The binder covers a mostly helical surface of an HTH tetR-type domain-containing protein, where hydrophobic side chains lie among arginines and glutamates. It is a nanobody, and numbering runs sequentially along each chain, not by an antibody scheme.

Target: MSPRMGITQEKIMDTAAAFVDEEGFSALTIATLSKRLNIRPPSLYNHVSGLHEIQAALAAKGLSMLCEEGMQVTEGLEKEEAVLAFARQYVQFVRTHPGLYEAAFSHMNEKEVRLAAERLVQFVQSIMSRFGVKEEEMTHVVRGLRSLLHGFGDISNKKGFQRKEQLEESVSYAVRLYITGVLQKEDLSI

Starting nanobody: QVQLVESGGGLVQAGGSLRLSCAASGSDLNIYRMGWYRQAPGKQREVVATSLFSGITNYADSVKGRFTISRDNDKNTVDLQMNNLKPEDTADYYCRASVFVAILDLDNYWGQGTQVTVSS

Backbone model:
Amino acid sequence: MSPRMGITQEKIMDTAAAFVDEEGFSALTIATLSKRLNIRPPSLYNHVSGLHEIQAALAAKGLSMLCEEGMQVTEGLEKEEAVLAFARQYVQFVRTHPGLYEAAFSHMNEKEVRLAAERLVQFVQSIMSRFGVKEEEMTHVVRGLRSLLHGFGDISNKKGFQRKEQLEESVSYAVRLYITGVLQKEDLSI
Amino acid sequence: QVQLVESGGGLVQAGGSLRLSCAASGSDLNIYRMGWYRQAPGKQREVVATSLFSGITNYADSVKGRFTISRDNDKNTVDLQMNNLKPEDTADYYCRASVFVAILDLDNYWGQGTQVTVSS
């Protein structure tokens, strides 16, 4: 069918997601997206109120994909195995979806984004709770884990790992040390 | 920045009820995950009830069926209805608001607390 058969919200979002993963989140504009869709900017405004709406939807999409992929790879796994599987999937997401990952840091004041972020954090906190992390430490433990995984993904995307060791092995090694330290910290509490 | 003020604490006999209220100012509660926490003397602070961004509520096993957390968007408050109170519910009760600042990262804001004493 010709491009004039109409543009759906789904088509707009799929195209925007692919665009940001290829060109970077900051490259997304009404002009660049319209060009990629092979439509004129006024036609895009028939479907969205502006760039802010698209960016918020991309943020929510990135958060939702990370959550859904994490749930899939951790299905049926317990404790350390679930944490490791999630950690490897997180790094894979950052490497394969760098634009959506960048978007996921934005628009946290938008309801759509907060709801997607809540689903993700609830999932991660459930894994850590079953692993044994207490409520008063949960924010710090999850912040630490996320920062570690972000570092592996971001450095990888910048070609910072050029040694012969496999990246996945380094991720697993670092995460095992991290979660061991979390459990031993509770043992050292007096 | 959100500011939280708890109220409604006091002395109550076992089996009685109290309603705690957390009034927020400086920001709308609708962007926050809300929770009630308590701390007995010499013990660590523990979660009592949470109200998630989605509206889903969660309760500690020790209070499930007795306590109810609720929001009032018009008053910008979060309340904790406490029924069938027991002496072990005696504690300082704190309201917490949490807001996303990054992926998997929240800032927490605490009230000053309100004392609940349950006599036998």
């Amino acid at each position: 069918m010709s491009p004039r058969m109409g543009i759906t919200q789904e088509k707009i979002m799929d195209t925007a997601a692919a665009f940001v993963d290829e060109e970077g989140f900051s490259a997304l504009t009404i002009a660049t997206l319209s060009k990629r869709l092979n439509i004129r900017p006024p036609s895009l405004y028939n479907h969205v109120s502006g760039l802010h709406e698209i960016q918020a939807a991309l943020a929510a999409k990135g958060l939702s994909m990370l959550c859904e992929e994490g749930m899939q790879v951790t299905e049926g796994l317990e404790k350390e195995e679930a944490v490791l599987a999630f950690a490897r999937q997180y790094v894979q997401f950052v490497r394969t979806h760098p634009g959506l990952y960048e978007a996921a840091f934005s628009h946290m004041n938008e309801k759509e984004v907060r709801l997607a972020a809540e689903r993700l954090v609830q999932f991660v906190q459930s894994i850590m709770s079953r692993f044994g992390v207490k409520e008063e430490e949960m924010t710090h433990v999850v912040r630490g884990l996320r920062s570690l995984l972000h570092g592996f993904g971001d450095i990888s995307n910048k070609k910072g790992f050029q040694r012969k060791e496999q990246l996945e092995e380094s991720v697993s090694y670092a995460v095992r040390l991290y979660i061991t330290g979390v459990l031993q910290k509770e043992d050292l509490s007096i | 920045q959100v500011q939280l003020v708890e109220s409604g604490g006091g002395l109550v006999q076992a089996g009685g009820s109290l309603r705690l209220s957390c009034a927020a100012s400086g920001s709308d509660l609708n962007i926050y995950r809300m929770g009630w926490y308590r701390q007995a003397p010499g013990k660590q602070r523990e979660v009592v009830a949470t109200s998630l961004f989605s509206g889903i509520t969660n309760y500690a096993d020790s209070v499930k069926g007795r306590f109810t957390i609720s929001r009032d968007n018009d008053k910008n408050t979060v309340d904790l209805q406490m029924n069938n109170l027991k002496p072990e519910d005696t504690a300082d009760y704190y309201c917490r608001a949490s807001v996303f600042v990054a992926i998997l990262d929240l800032d927490n804001y605490w009230g000053q607390g309100t004392q609940v004493t349950v006599s036998s």

Every structure and outcome here is computed, and none has been checked by experiment. Each round mutates the running best, initially the starting nanobody, and is compared with it. Mutated residues always belong to the binder, and the residues they contact belong to the target.

Q: Round 1 makes D105S in CDR3, where the aspartate forms salt bridges with the target's R143 and R146. What happens?

A: Predicted affinity falls sharply, and no reliable pose emerges. Serine is short and neutral, so it probably cannot engage the arginines as aspartate does. The starting design stays.

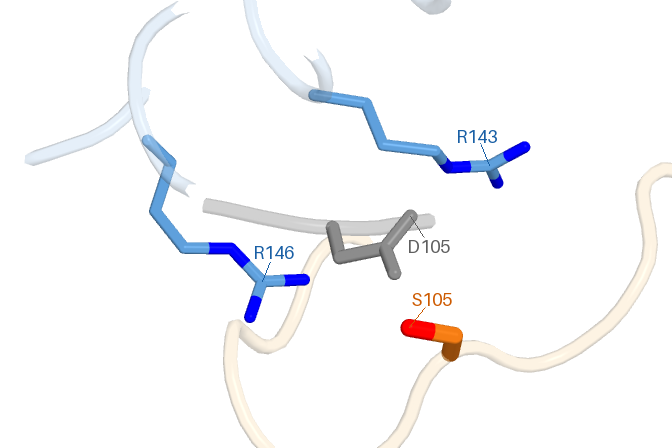
D105S, overlaid on the earlier pose by R143 and R146, with the old side chain gray, the new one orange and target residues blue. In every panel, a dashed line is a polar contact in that particular model; the text counts only contacts that most of the models share.

Q: Round 2 pairs R33K in CDR1 with F53Y in CDR2. R33 hydrogen-bonds to the target's Q125, while F53 packs against R114 and E118, with a backbone hydrogen bond to E118. How does the pair fare?

A: It is predicted to diminish binding greatly and is dropped. The pose is uncertain, and either lysine's shorter reach or tyrosine's added hydroxyl could be responsible.

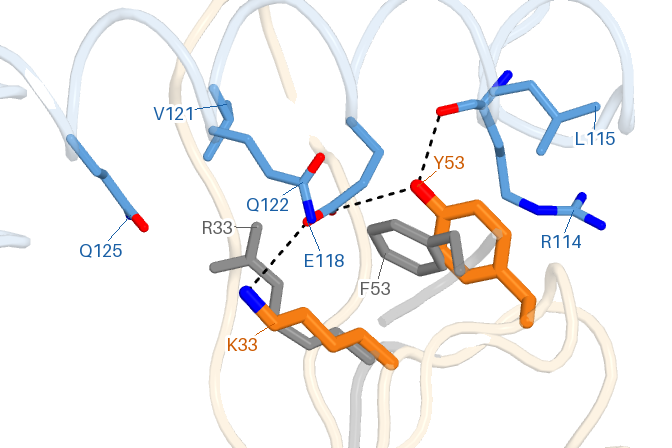
F53Y and R33K with the target's R114, E118, Q122 and Q125.

Q: Round 3 combines S54W in CDR2 with L106W in CDR3. The old residues make backbone hydrogen bonds, S54 to the target's E118 and L106 to R143. What do tryptophans do here?

A: They are expected to hurt, and neither is kept. No dependable pose results. Either large ring might crowd a spot where the backbone approaches the target.

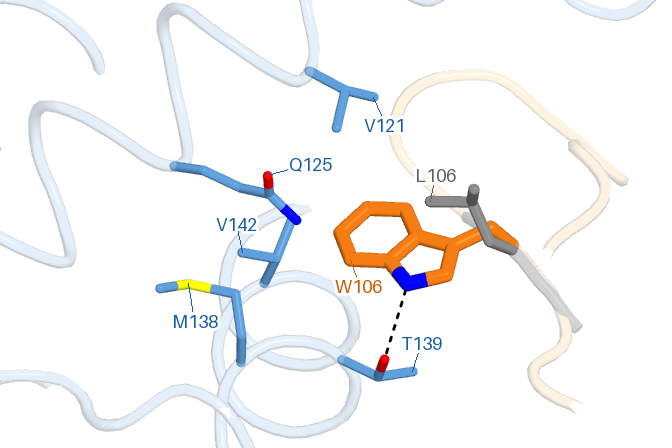
L106W near the target's V121, Q125, T139 and V142.

Q: Round 4 makes R96L and F100E in CDR3. R96 has a salt bridge with the target's E135, and F100 rests on M108, A117, E118 and V121. What follows?

A: Predicted affinity decreases steeply, so both are discarded. The complex cannot be modelled with confidence. Losing the charge pair and placing an acid by a largely nonpolar patch and E118 are both plausible causes.

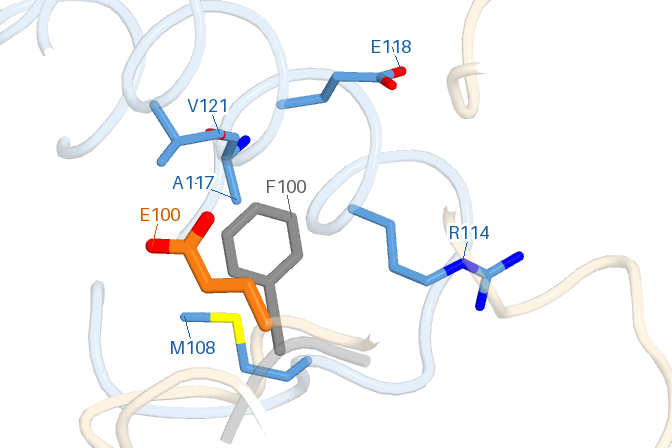
F100E, overlaid on the earlier pose by the target's M108, A117, E118 and V121.

Q: Round 5 makes F100Y, adding a hydroxyl to that same CDR3 ring on the target's M108, A117, E118 and V121. What is the effect?

A: Predicted affinity rises greatly, and this becomes the running best. Y100 packs against A117 and V121. The binder's F53 trades packing on E118 for K111 and L115, and its I31 gains a backbone hydrogen bond to R114. Tyrosine may keep the aromatic packing while better suiting the charged surroundings, letting neighboring loops settle.

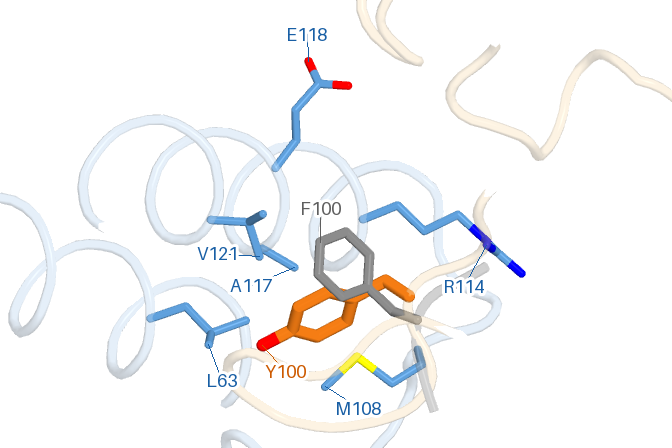
F100Y among the target's M108, R114, A117, E118 and V121.

Q: Round 6 makes N108D in CDR3, where the asparagine hydrogen-bonds to the target's T139. What does the charge do?

A: The variant is predicted to bind far more weakly and is set aside. D108 still bonds to T139, though the binder's R33 loses a hydrogen bond to Q122. The contacts hardly explain so large a drop, but an acid may be unwelcome near the target's E135 and E136.

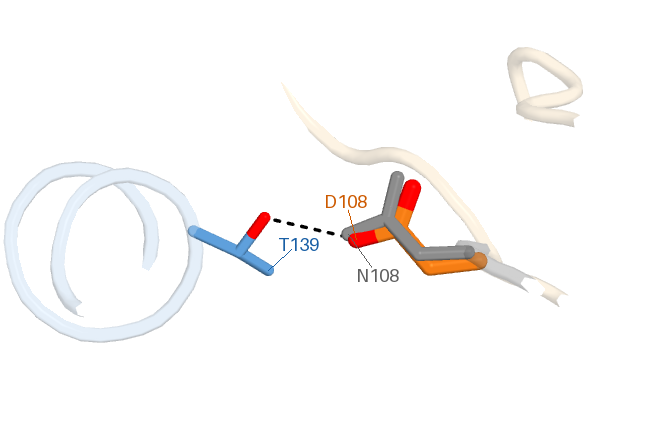
N108D beside the target's T139.

Q: Round 7 makes Y100F and A102S in CDR3. Y100 packs against the target's A117 and V121, while A102 only grazes F105, M108 and R146. How does this compare?

A: Predicted affinity decreases, and the running best stands. F100 resumes its original contacts, and S102 packs against F105. The binder's R33 swaps hydrogen bonds to Q122 and Q125 for a salt bridge with E118, and I31 loses its backbone bond to R114. Undoing round 5 is the likely cost, though this pair does not isolate it.

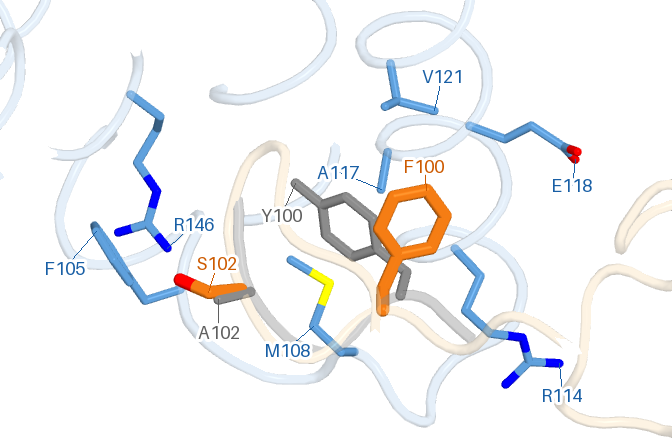
Y100F and A102S with the target's F105, M108, A117, E118 and V121.

Q: Round 8 makes I56T and T57I in CDR2, where neither residue touches the target steadily. What comes of it?

A: The swap is predicted to boost binding, and both mutations join the running best. Neither new residue holds a target contact, although the binder's A102 now packs against F105. The effect is presumably indirect, and the contacts leave it largely unexplained.

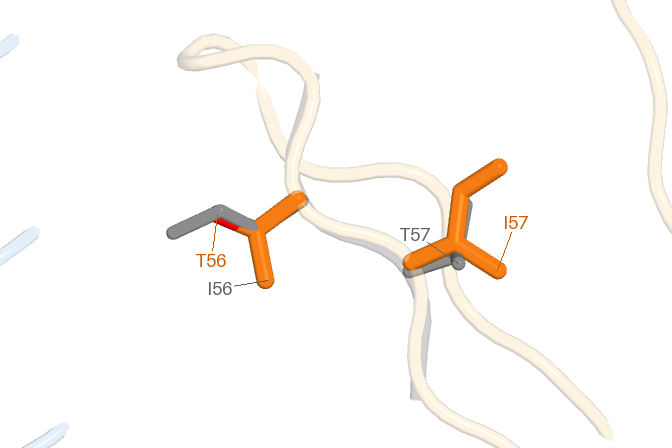
I56T and T57I, with no target residue near enough to draw.

Q: Round 9 makes V99I and A102S in CDR3. V99 just brushes the target's R114, and A102 packs against F105. What is the result?

A: Predicted affinity increases, and both are carried forward. I99 still only brushes R114, and S102 lightly touches F105, M108 and R146. These contacts offer no clear reason, and this round alone cannot divide the credit.

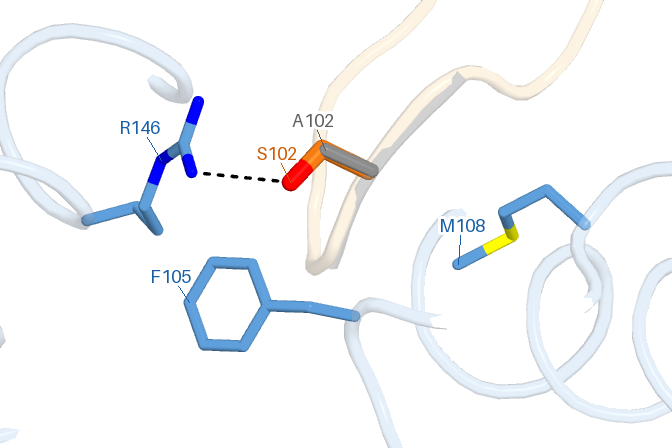
A102S near the target's F105, M108 and R146.

Q: Round 10 makes S54Y in CDR2, where the serine now hydrogen-bonds to the target's E118 through both backbone and side chain. How does tyrosine do?

A: It is expected to hurt badly and is not kept. As with tryptophan in round 3, no trustworthy pose appears. A large ring probably cannot fit where serine's small hydroxyl meets the glutamate.

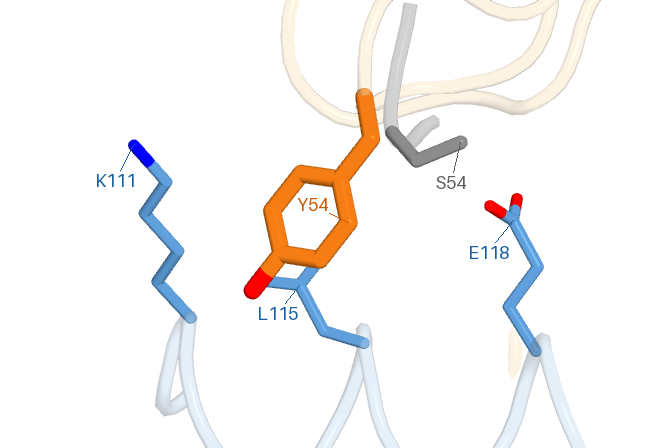
S54Y, overlaid on the earlier pose by the target's K111, L115 and E118.

Q: Round 11 makes D107W in CDR3, replacing an aspartate salt-bridged to the target's R143. What changes?

A: Predicted affinity falls, leaving the running best in place. W107 finds no lasting contact, and the binder's L106 stops packing against T139, though its framework Y37 gains a hydrogen bond to E135. The ring seems to offer nothing in exchange for the charge pair.

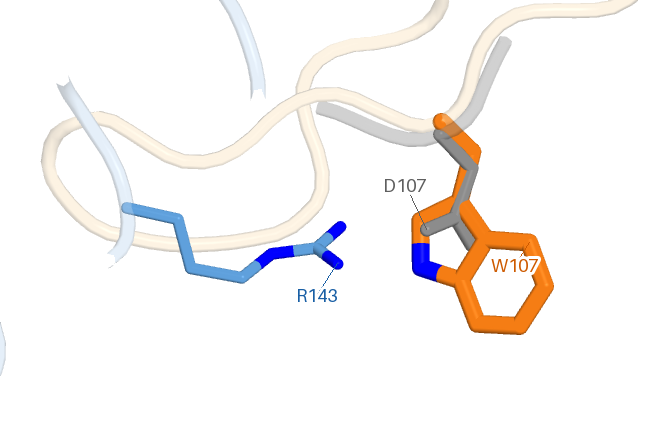
D107W with the target's R143.

Q: Round 12 makes Y100M and D105N in CDR3. Y100 by now packs against the target's A117, E118 and V121 and hydrogen-bonds to E118, while D105 pairs with R143 and R146. How does the variant fare?

A: It is predicted to bind much more weakly and is dropped. Its placement is uncertain. Methionine lacks the ring and hydroxyl, and asparagine lacks the charge, so either could contribute.

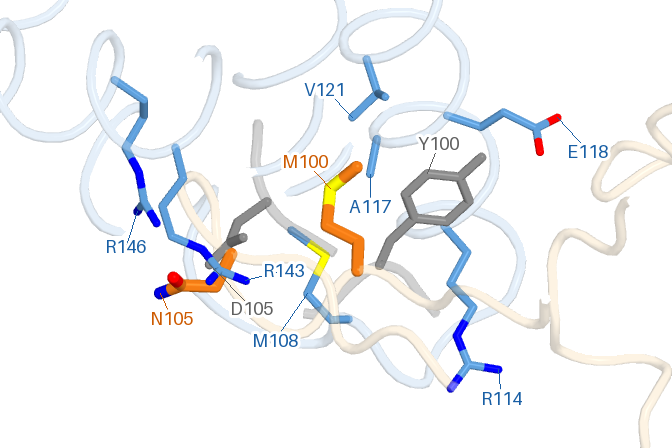
Y100M and D105N, overlaid on the earlier pose by the target's E118, V121, R143 and R146.

Q: Round 13 combines F53W in CDR2 with D105E in CDR3. F53 lies against the target's K111, R114 and L115, its backbone bonded to E118, and D105 bridges R143 and R146. What does enlarging both do?

A: Predicted affinity decreases sharply, and neither is retained. No convincing pose is found. The chemistry is conserved, which suggests that size matters at one or both positions.

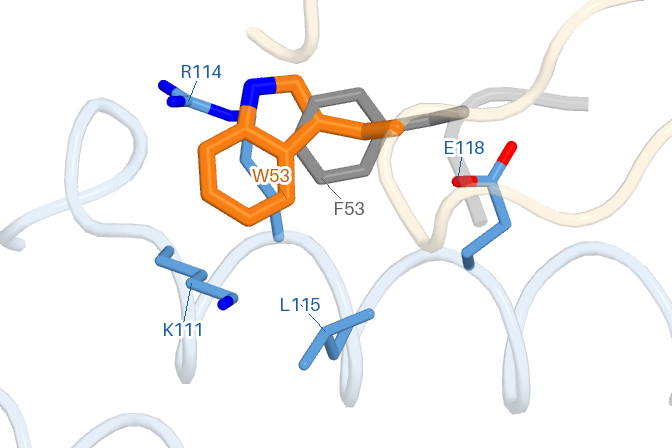
F53W with the target's K111, R114, L115 and E118.

Q: Round 14 makes F53G in CDR2 and Y100W in CDR3. F53 packs against the target's K111, R114 and L115, Y100 against A117, E118 and V121, and both hydrogen-bond to E118. What happens?

A: The pair is predicted to diminish binding severely and is discarded. The pose is again unreliable. Glycine removes a packing surface and tryptophan adds bulk without a hydroxyl, but their effects cannot be separated.

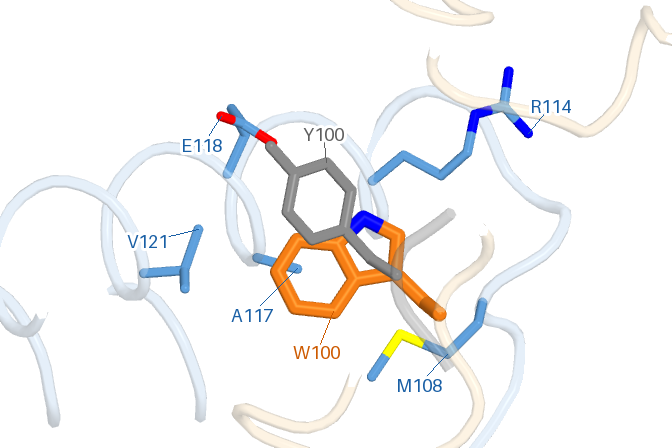
Y100W among the target's M108, R114, A117, E118 and V121.

Q: Round 15 makes R33Q in CDR1 and L106R in CDR3. R33 hydrogen-bonds to the target's Q122 and Q125, while L106 packs against T139, its backbone bonded to R143. What follows?

A: Predicted affinity falls steeply, so the running best holds. Q33 scarcely reaches Q122, while R106 packs against V121 and hydrogen-bonds to Q125. In the binder, Y100 loses its bond to E118, I103 its packing on Y90, and L104 its packing on V142. The new arginine may reach Q125 at the cost of unseating CDR3, though R33Q could matter as much.

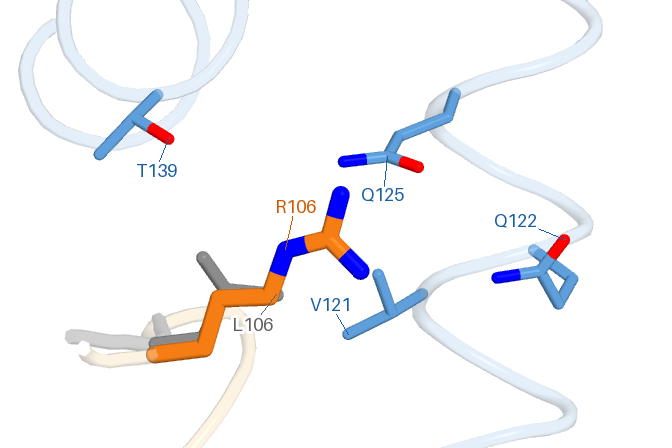
L106R near the target's V121, Q122, Q125 and T139.

Q: Round 16 makes I99V in CDR3, where isoleucine brushes the target's R114. What is the effect?

A: Predicted affinity is essentially unchanged, and I99 stays. V99 has no steady target contact. Since this undoes half of round 9 at little cost, A102S probably supplied most of that gain.

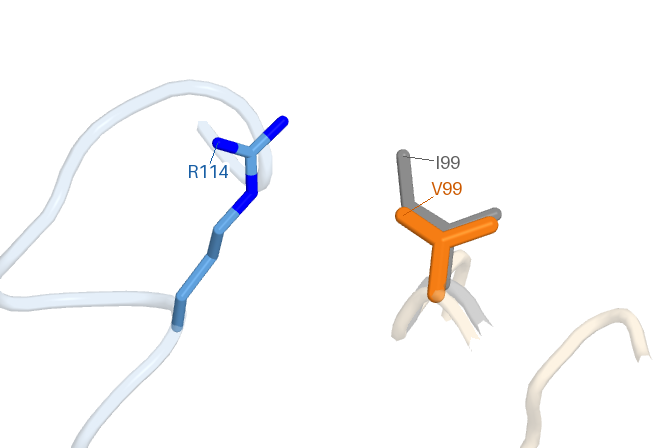
I99V near the target's R114.

Q: Round 17 makes L104W in CDR3. The leucine sits among the target's F86, Y90, L120, V121, V124, V142 and R146. How does tryptophan compare?

A: It is expected to hurt greatly and is left out. No credible pose forms, probably because leucine already fills this mostly hydrophobic pocket.

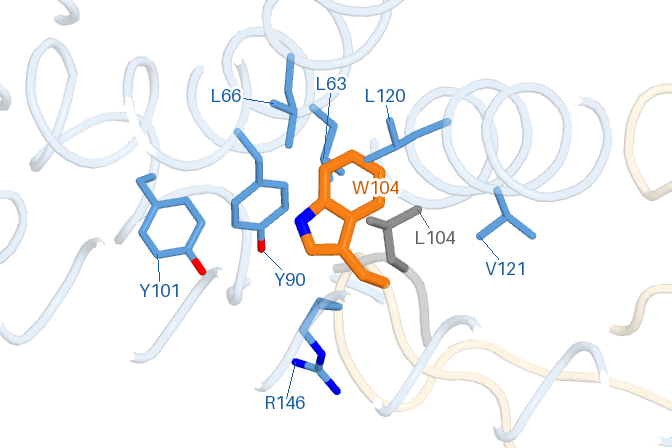
L104W, overlaid on the earlier pose by the target's Y90, L120, V121 and R146.

Q: Round 18 makes D105N and N108W in CDR3. D105 forms salt bridges with the target's R143 and R146, and N108 hydrogen-bonds to T139. What is the result?

A: The variant is predicted to bind more weakly and is not adopted. N105 still packs against both arginines and hydrogen-bonds to R143, and W108 lies on T139, H140 and R143. The binder's Y37, R96 and S102 gain contacts, while L106 loses its packing on T139. The pose thus survives without the charge at 105, but the new contacts may not repay the lost salt bridges and the hydrogen bond from N108.

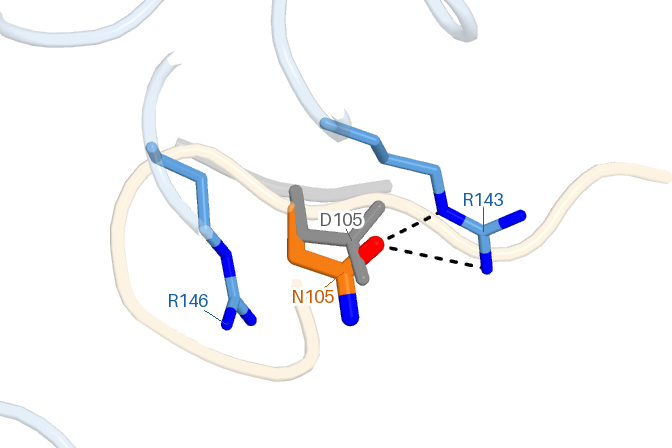
D105N with the target's R143 and R146.

The best design overall comes from round 9 and carries I56T, T57I, V99I, F100Y and A102S. Its interface is modelled with confidence, and its predicted affinity is far above that of the start.

Final nanobody: QVQLVESGGGLVQAGGSLRLSCAASGSDLNIYRMGWYRQAPGKQREVVATSLFSGTINYADSVKGRFTISRDNDKNTVDLQMNNLKPEDTADYYCRASIYVSILDLDNYWGQGTQVTVSS

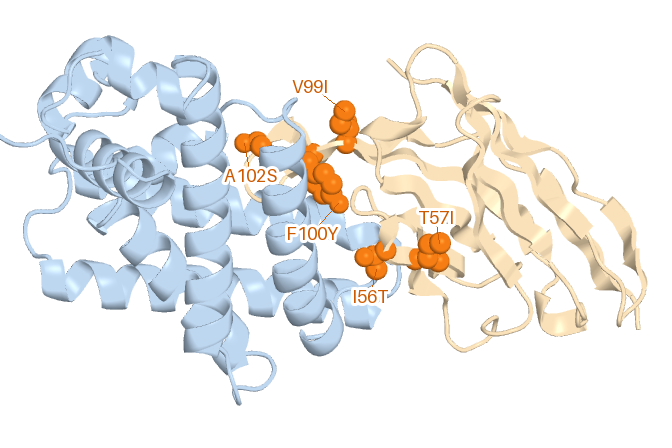
The whole final complex, with the target pale blue, the binder pale orange and side chains that differ from the start as orange spheres.

For this target, the predictions favor a CDR3 that sets hydrophobic residues beside acidic ones. The binder's I103 packs against the target's L63, Y90, Y101, A104 and F105, and leucine suits the pocket at binder position 104. Aspartates at 105 and 107 meet the target's R143, with D105 also reaching R146. Tyrosine at 100 gives the clearest predicted gain, combining packing on A117 and V121 with a hydrogen bond to E118.

Around this core, the predictions favor a small serine at binder position 54 and a neutral asparagine at 108, with serine probably preferable to alanine at 102. The binder's R33, F53, R96 and L106 hold contacts worth preserving, although they are only changed in pairs. Valine and isoleucine serve about equally at 99, and T56 with I57 is expected to help indirectly. The changes to avoid, by these predictions, are large rings at 54, 104 or 107, an acid at 108, and giving up the aspartate at 105.